Client: The site on this interleukin-19-like protein from Bufo includes a helix with a phenylalanine set among lysines. What meets that ring? Here are the sequences.

Target: MRTLFGYPGIVVFWIIRILGSNAIGNQCPVSTDIKEFKRSFEKVKDFLYDKDTITDVTLLKAKVLKHIQPFEQCCFLRNLGNFYVINVFPVLELSPVEQQRVLIHLANSVLSFSKELNKCHTDLRCPCGQQSHTIMKQFKEDYFKISATNAPIKAIGELNILFHWIEKNFLP

Starting nanobody: QVQLQESGGGLVQPGGSLRLSCAASGSVSTISNTGWYRQPPGKQREWVATIFDDGLLLYADSVKGRFAISRDNAKNTVYLQMNDLKPEDTAVYYCNALAPYSSSWGQGTQVTVSS

Computed backbone of the complex, before any changes:
Amino acid sequence: MRTLFGYPGIVVFWIIRILGSNAIGNQCPVSTDIKEFKRSFEKVKDFLYDKDTITDVTLLKAKVLKHIQPFEQCCFLRNLGNFYVINVFPVLELSPVEQQRVLIHLANSVLSFSKELNKCHTDLRCPCGQQSHTIMKQFKEDYFKISATNAPIKAIGELNILFHWIEKNFLP
Amino acid sequence: QVQLQESGGGLVQPGGSLRLSCAASGSVSTISNTGWYRQPPGKQREWVATIFDDGLLLYADSVKGRFAISRDNAKNTVYLQMNDLKPEDTAVYYCNALAPYSSSWGQGTQVTVSS
């Protein structure tokens, strides 16, 4: 538990612990501030609350997330983040300019997080296996079966499930 | 930026086949996936099939087994082979290319399945 540059490694240590020091060791250190990332999501959730009318489908199933092997968790997060950046955020347009600004801020937070995971993958510290591939395939199938209008709203709303899973698996 | 041009639509009898083409130009190396959508008369646009840059193919249940999506990287073109066509396949078919920060649509091509 030590510093990178003269004072306290607490921030670096927490970031490493958040992303998998408990589950898979120091496999992919990230500088992403998870608390700020979650705050950005909460602002979007506040104005998307009434827009998500899909109640009979869950894209991020808690039982599936619970059983992801620790060594595949980084790759799953990487693939999911890349999916949001490519398929979810670019297709959602909100009429009030203030809501669109908040949405773009969340999208940039997801992008920044995904870039760090992509770097870990390129550096062979974020290995992929069959489990993460299978889970992502099913997620994509379920996503595209939802109407094009509702699917992005549903997927963004379900980031609450992802944050709960991250907090449970990567914090003491 | 990506521009898309669909072609290959037309009139066909039930049981027949058509092949749709979606030619991409511009920043084509950025495309992560290309999908086909269709809008039946008086209905909302619905998803048909998607091909991803890693080769994964996904199909809507209503077309699985009858339609096949494929890609020719040399021509920057995605195809939708439609076999065993039925009257309910009548629609305007659109292709869509998704890349980081962008979504591009073609103009659509009419497919009519009628006796």
């Amino acid at each position: 538990m030590r510093t990178l540059f003269g004072y306290p490694g607490i921030v670096v240590f927490w970031i490493i612990r958040i992303l998998g020091s408990n589950a898979i060791g120091n496999q992919c250190p990230v500088s992403t501030d998870i608390k700020e990332f979650k705050r950005s999501f909460e602002k979007v959730k506040d104005f998307l609350y009434d827009k998500d009318t899909i109640t009979d489908v869950t894209l991020l199933k808690a039982k599936v997330l619970k059983h992801i092997q620790p060594f595949e968790q980084c790759c799953f997060l990487r693939n999911l983040g890349n999916f949001y950046v490519i398929n979810v955020f670019p297709v959602l347009e909100l009429s009030p300019v203030e809501q669109q600004r908040v949405l773009i801020h969340l999208a940039n937070s997801v992008l920044s997080f995904s870039k760090e995971l992509n770097k870990c993958h390129t550096d062979l510290r974020c290995p992929c296996g069959q489990q993460s591939h299978t889970i992502m395939k099913q997620f994509k199938e379920d996503y595209f079966k939802i109407s094009a209008t509702n699917a992005p709203i549903k997927a963004i709303g379900e980031l609450n499930i992802l944050f709960h899973w991250i907090e449970k698996n990567f914090l003491p | 930026q990506v521009q898309l041009q669909e072609s290959g639509g037309g009139l066909v009898q039930p049981g027949g086949s058509l092949r749709l083409s979606c030619a991409a130009s511009g920043s084509v190396s950025t495309i992560s996936n290309t999908g086909w959508y269709r809008q039946p008369p008086g209905k909302q646009r619905e998803w048909v099939a998607t091909i991803f840059d890693d080769g994964l193919l996904l199909y809507a249940d209503s077309v699985k087994g009858r339609f096949a999506i494929s890609r020719d990287n040399a021509k920057n073109t995605v195809y939708l082979q439609m076999n065993d066509l039925k009257p309910e396949d009548t629609a305007v078919y659109y292709c869509n290319a998704l890349a980081p920060y962008s979504s591009s649509w073609g103009q659509g091509t009419q497919v009519t399945v009628s006796s």

Consultant: A nanobody tryptophan and phenylalanine lie against it. All structures and binding changes here are computed, with no measurement to confirm them. Numbering runs sequentially along each chain, not by an antibody scheme, and every swap is in the nanobody.

Client: Take T50I with F52D, in CDR2. Thr50 grazes the target's Phe144, while Phe52 rests against that ring and Lys140.

Consultant: This candidate is predicted to bind worse and has no reliable placement. Trading an aromatic ring for a charge may cost hydrophobic contact, but the swaps aren't separated here.

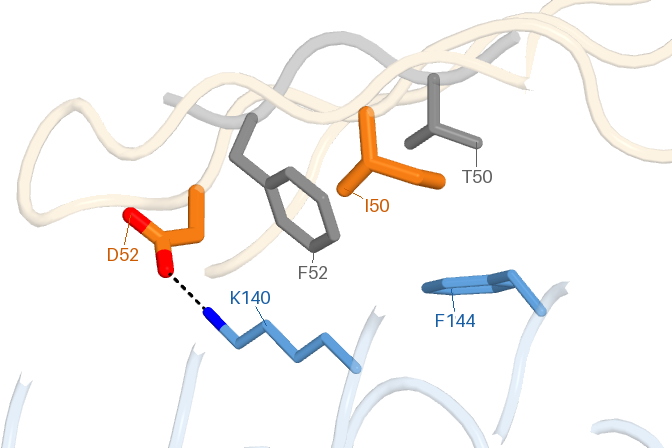
T50I and F52D near target Lys140 and Phe144, with old side chains gray, new ones orange and target residues blue. Each close-up shows one of several predicted models, with close polar atoms joined by dashes; the discussion ignores those that don't recur across predictions.

Client: What about L57I? Leu57, also in CDR2, makes no lasting contact.

Consultant: Predicted binding is about the same. Isoleucine stays clear of the target too.

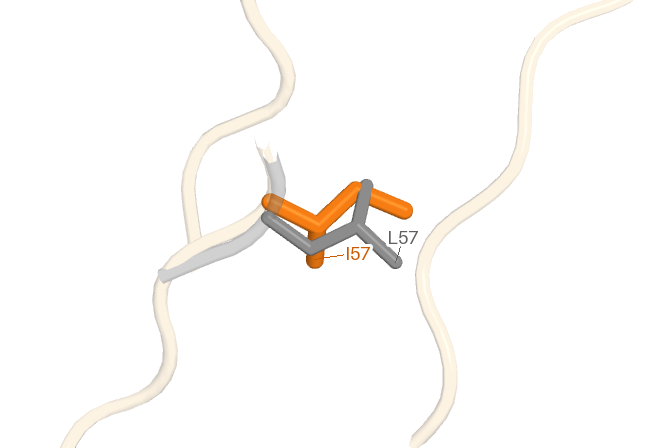
L57I, with no target residue near enough to draw.

Client: And T50I alone, at the edge of the target's Phe144?

Consultant: It is predicted to bind far worse, with no trustworthy placement. Perhaps the larger, nonpolar isoleucine fits poorly, though so faint a contact hardly explains the loss.

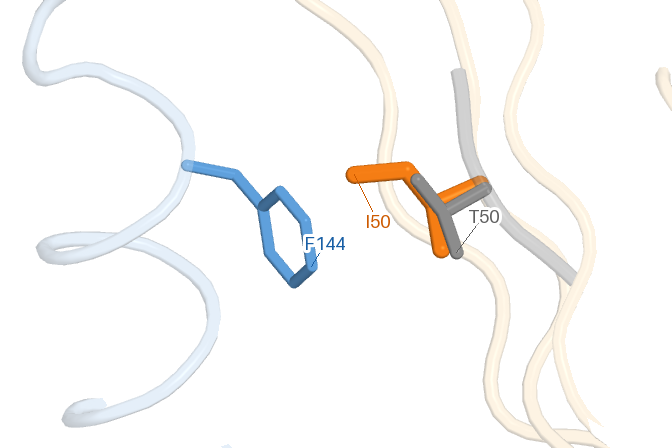
T50I laid onto the starting pose, beside target Phe144.

Client: Consider N33R, L58F and S102D. In CDR1, Asn33 hydrogen-bonds to the target's Asn87. Leu58 lies along its Lys140 and Glu141, and Ser102 in CDR3 brushes its Pro90.

Consultant: Together they are predicted to bind far worse, and the complex is too uncertain to read. Added bulk or charge could be responsible. The starting design remains the current lead.

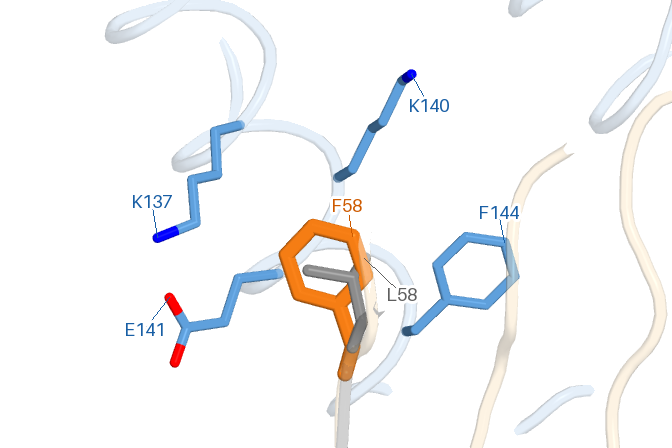
L58F near target Lys137, Lys140, Glu141 and Phe144.

Client: How about P100V and S103Q in CDR3? Pro100 sits against the target's Ile86, and Ser103 just reaches its Val91.

Consultant: This candidate is predicted to bind far better and becomes the current lead. Val100 keeps the Ile86 contact, Gln103 settles against Val91, and the nanobody's Tyr101 gains a hydrogen bond to the target's Asn108. Glutamine's longer reach may help, but neither swap is isolated.

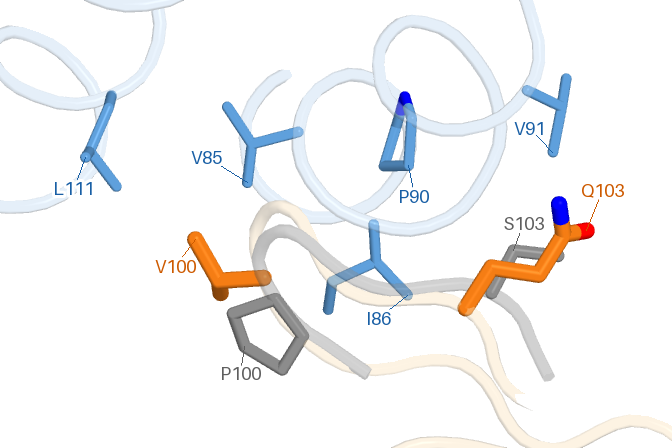
P100V and S103Q near target Ile86, Pro90, Val91 and Leu111.

Client: What does L56S do? Leu56 leans on the target's Lys137.

Consultant: The candidate is predicted to bind far worse. Serine loses that contact, and the nanobody's Val100 leaves the target's Ile86. Lysine has a long hydrocarbon stem, which serine is probably too small and polar to cover.

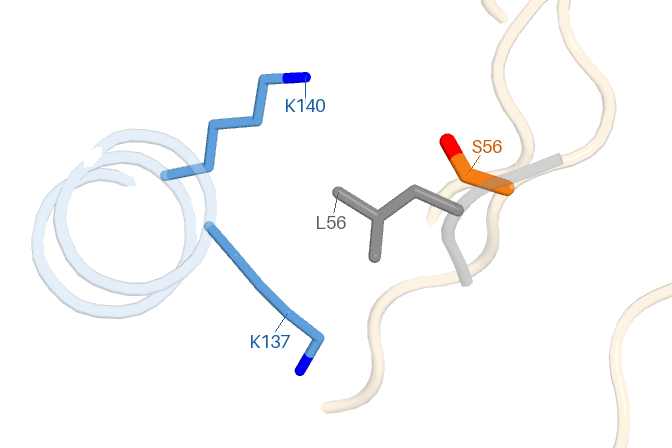
L56S near target Lys137 and Lys140.

Client: And L98R? Leu98, in CDR3, rests against the target's Asn87.

Consultant: With arginine it is predicted to bind better, making this the current lead. Arg98 keeps the contact and adds a hydrogen bond, which plausibly suits that polar amide. Meanwhile the nanobody's Tyr101 moves onto the target's Pro90, giving up Asn108 and Leu111.

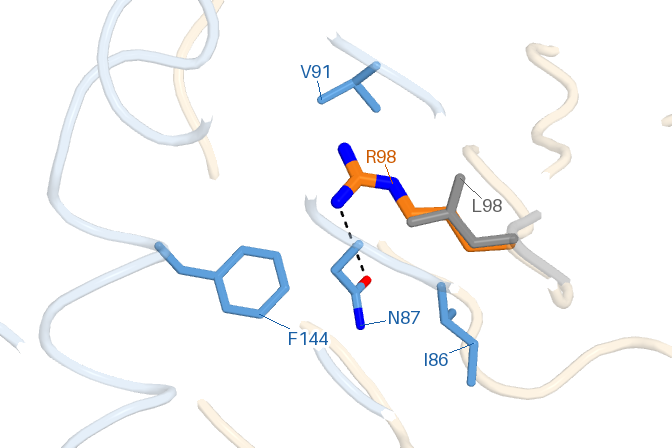
L98R near target Ile86, Asn87, Val91 and Phe144.

Client: What of V28T, in CDR1, where valine stays off the target?

Consultant: Little change is predicted, so the current lead stands. Threonine stays off it too, although the nanobody's Tyr101 regains the target's Leu111 and hydrogen-bonds to its Ala107 backbone.

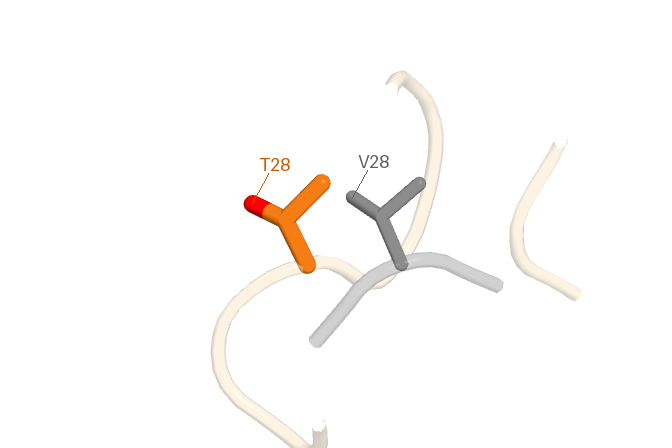
V28T, with no target residue within drawing range.

Client: Suppose V28T and L57I, both away from the target, join Y101L. Tyr101 touches the target's Phe89, Pro90 and Ala107, and shares a backbone-to-backbone hydrogen bond with its Val85.

Consultant: That combination is predicted to bind better, and all three swaps enter the current lead. Leu101 keeps the backbone bond and nestles against Val85 and Leu111, which the nanobody's Val100 now reaches too. Since the other swaps each changed little alone, leucine's fit to this hydrophobic patch is the likeliest explanation.

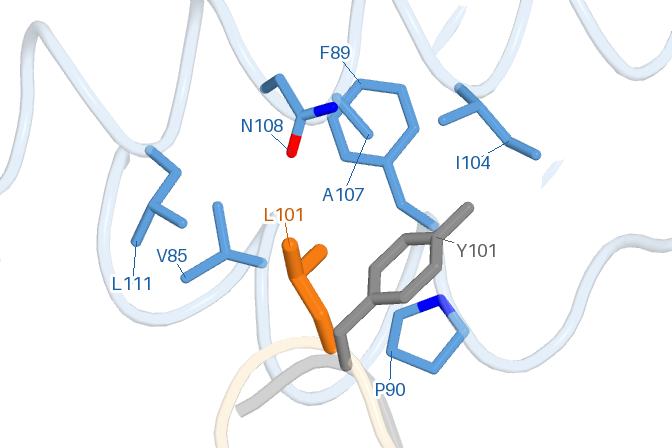
Y101L among target Val85, Phe89, Pro90, Ala107 and Leu111.

Client: What happens with N33D, given Asn33's hydrogen bond to the target's Asn87?

Consultant: It is predicted to bind about as well. Aspartate has a similar shape and keeps the bond, apparently with no benefit from its charge.

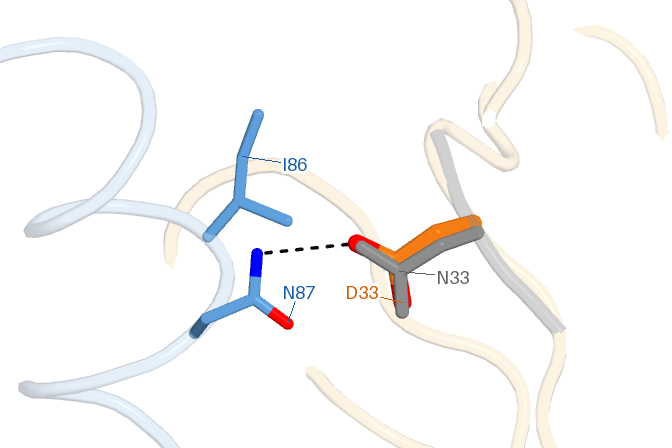
N33D beside target Ile86 and Asn87.

Client: And L101M with S102I? Leu101 meets the target's Val85 and Leu111, while Ser102 skims its Pro90.

Consultant: The prediction is essentially unchanged. Met101 keeps both the backbone bond and side-chain contact with Val85, and touches Ala107 instead of Leu111, which the nanobody's Val100 also loses. Ile102 still only skims Pro90. Flexible methionine seems an adequate substitute.

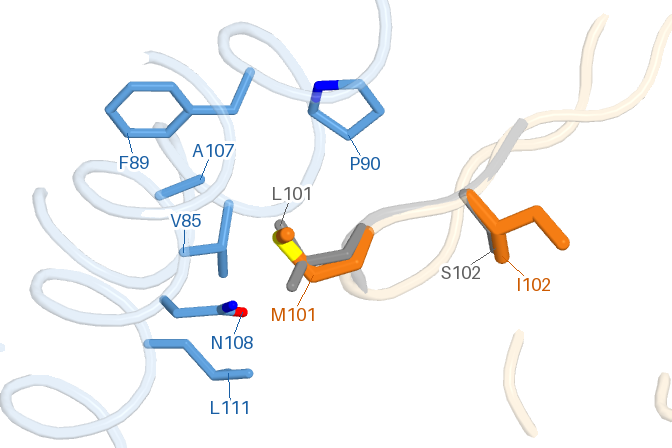
L101M and S102I near target Val85, Pro90, Ala107 and Leu111.

Client: How does S32D fare? Ser32, in CDR1, touches the target's Ile86.

Consultant: Neither better nor worse, by prediction. Aspartate holds the same contact and finds no partner for its charge. The current lead stays.

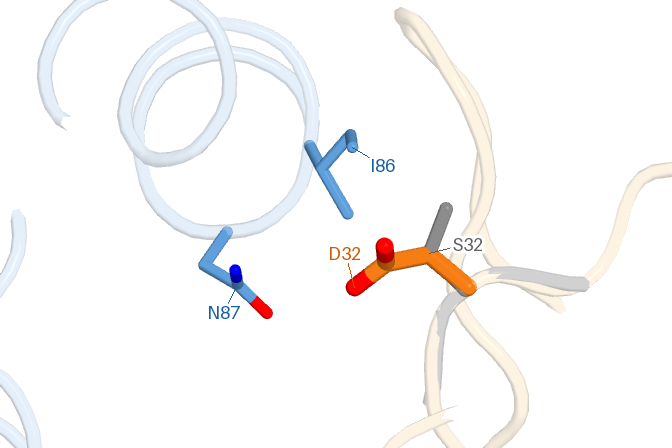
S32D beside target Ile86 and Asn87.

Client: Take R98K, L101V and S102G. Arg98 hydrogen-bonds to the target's Asn87, Leu101 engages its Val85 and Leu111, and Ser102 brushes its Pro90.

Consultant: This candidate is predicted to bind far worse. Lys98 touches Asn87 without the hydrogen bond, Val101 has no lasting contact, and the nanobody's Val100 loses Leu111. Gly102 remains marginal. Shorter reach and a looser loop may both contribute, but the blame can't be divided.

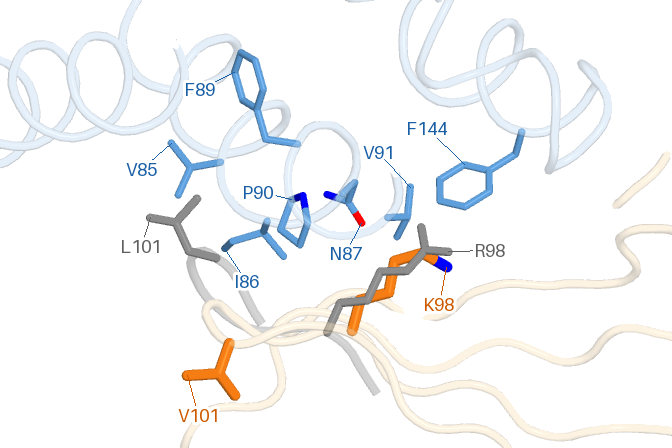
R98K and L101V near target Val85, Ile86, Asn87 and Pro90.

Client: What about L56F, where leucine meets the target's Lys137?

Consultant: Binding is predicted to hold about level. The ring covers Lys137 and reaches Lys140 as well. Considering serine's result, a sizeable nonpolar group seems to be enough here.

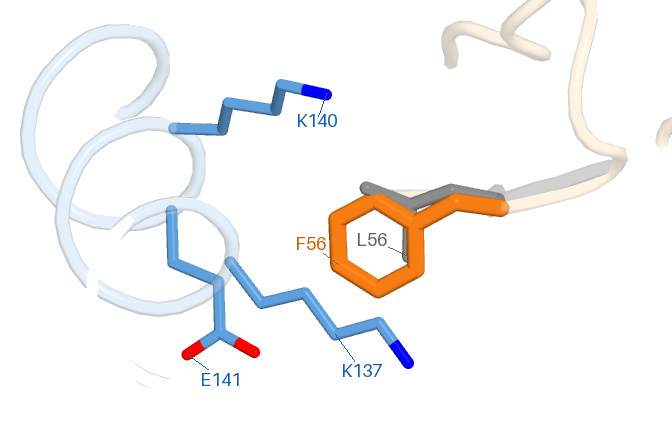
L56F near target Lys137, Lys140 and Glu141.

Client: And the reversal V100P? Val100 touches the target's Ile86 and Leu111.

Consultant: It is predicted to bind much like the current lead, which keeps valine. Proline retains only Ile86, while the nanobody's Arg98 picks up Ile86 and its Leu101 picks up Ala107. This hints that S103Q drove the earlier gain, though the surrounding loop has since changed.

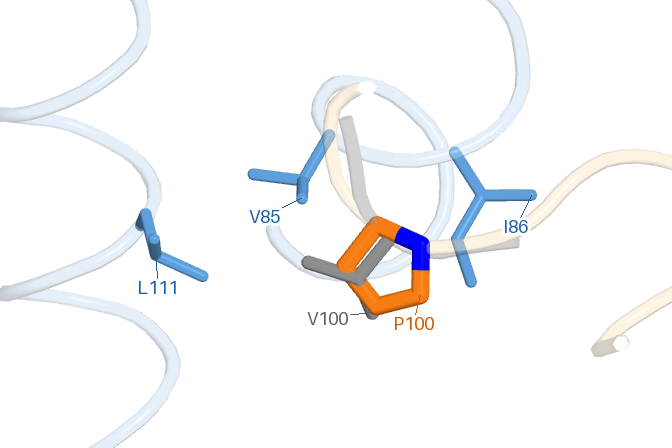
V100P near target Val85, Ile86 and Leu111.

Client: Consider S32E, N33Q and L58V. Ser32 touches the target's Ile86, Asn33 bonds to its Asn87, and Leu58 lies along its Lys140 and Glu141.

Consultant: The trio is predicted to bind far worse. Glu32 adds a salt bridge to the target's Arg78 and a hydrogen bond to its Asn82, and Gln33 keeps the Asn87 bond. But Val58 leaves its partners for Phe144, and the nanobody's Val100 loses Ile86. Disturbed packing may outweigh the new polar links.

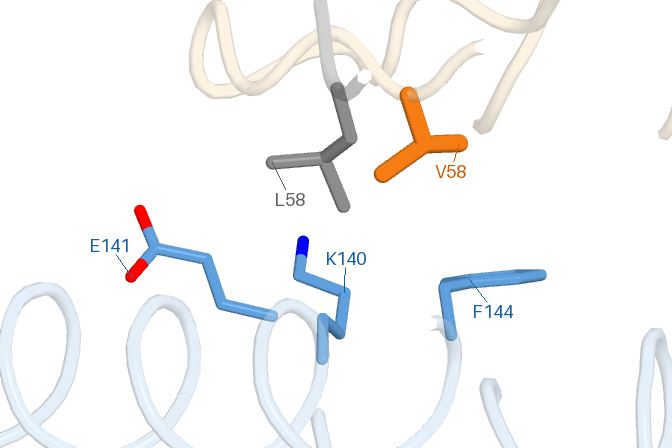
L58V near target Lys140, Glu141 and Phe144.

Client: What about F52L, D54E and L101I? Phe52 rests on the target's Lys140 and Phe144, Asp54 in CDR2 has no regular partner, and Leu101 meets the target's Val85 and Leu111.

Consultant: This one is predicted to bind far worse. Glu54 forms a salt bridge with Lys140, but Leu52 loses Phe144 and Ile101 loses Leu111. The nanobody's Asn33 and Arg98 both forfeit their hydrogen bonds to Asn87. The interface seems to shift, with no single swap clearly responsible.

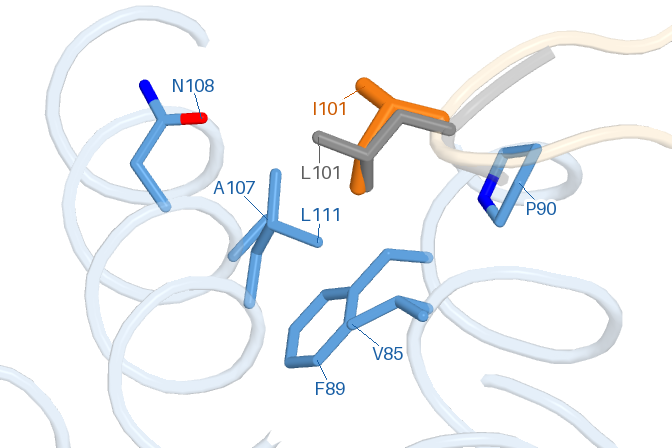
L101I among target Val85, Phe89, Pro90, Ala107 and Leu111.

Client: Which design comes out best overall?

Consultant: The current lead, carrying V28T, L57I, L98R, P100V, Y101L and S103Q. It is predicted to bind far better than the start, with a confidently modelled interface.

Final nanobody: QVQLQESGGGLVQPGGSLRLSCAASGSTSTISNTGWYRQPPGKQREWVATIFDDGLILYADSVKGRFAISRDNAKNTVYLQMNDLKPEDTAVYYCNARAVLSQSWGQGTQVTVSS

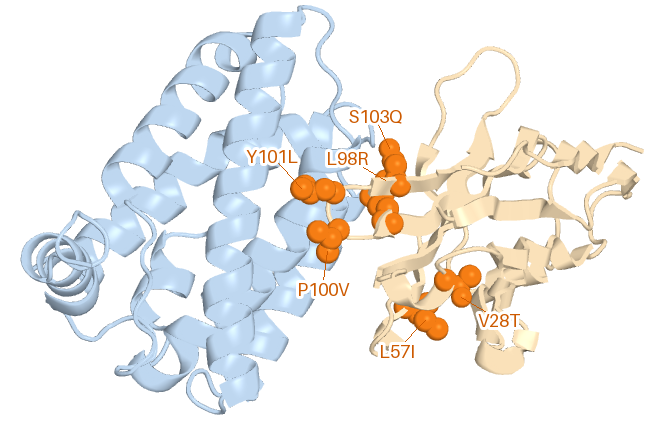
The final complex, with the target pale blue, the nanobody pale orange and changed side chains as orange spheres.

Client: So what does this target want from a binder?

Consultant: The predictions favor nonpolar cover on two patches. On one, the nanobody's Trp47 and Phe52 meet the target's Phe144, while leucine or phenylalanine at 56 and leucine at 58 lie along its Lys137, Lys140 and Glu141. On the other, valine or proline at 100 and leucine or methionine at 101 meet the target's Val85, Ile86 and Leu111 surface, with a backbone bond to Val85.

Beside that patch, the target's Asn87 suits hydrogen bonds from arginine at 98 and asparagine or aspartate at 33. Gln103 is worth keeping, though its Val91 contact isn't evident in the final model.

The predictions argue against isoleucine at 50 and serine at 56. Less firmly, since these came in combinations, they discourage replacing Phe52 or Leu58, putting valine or isoleucine at 101, and gaining salt bridges at the expense of existing packing.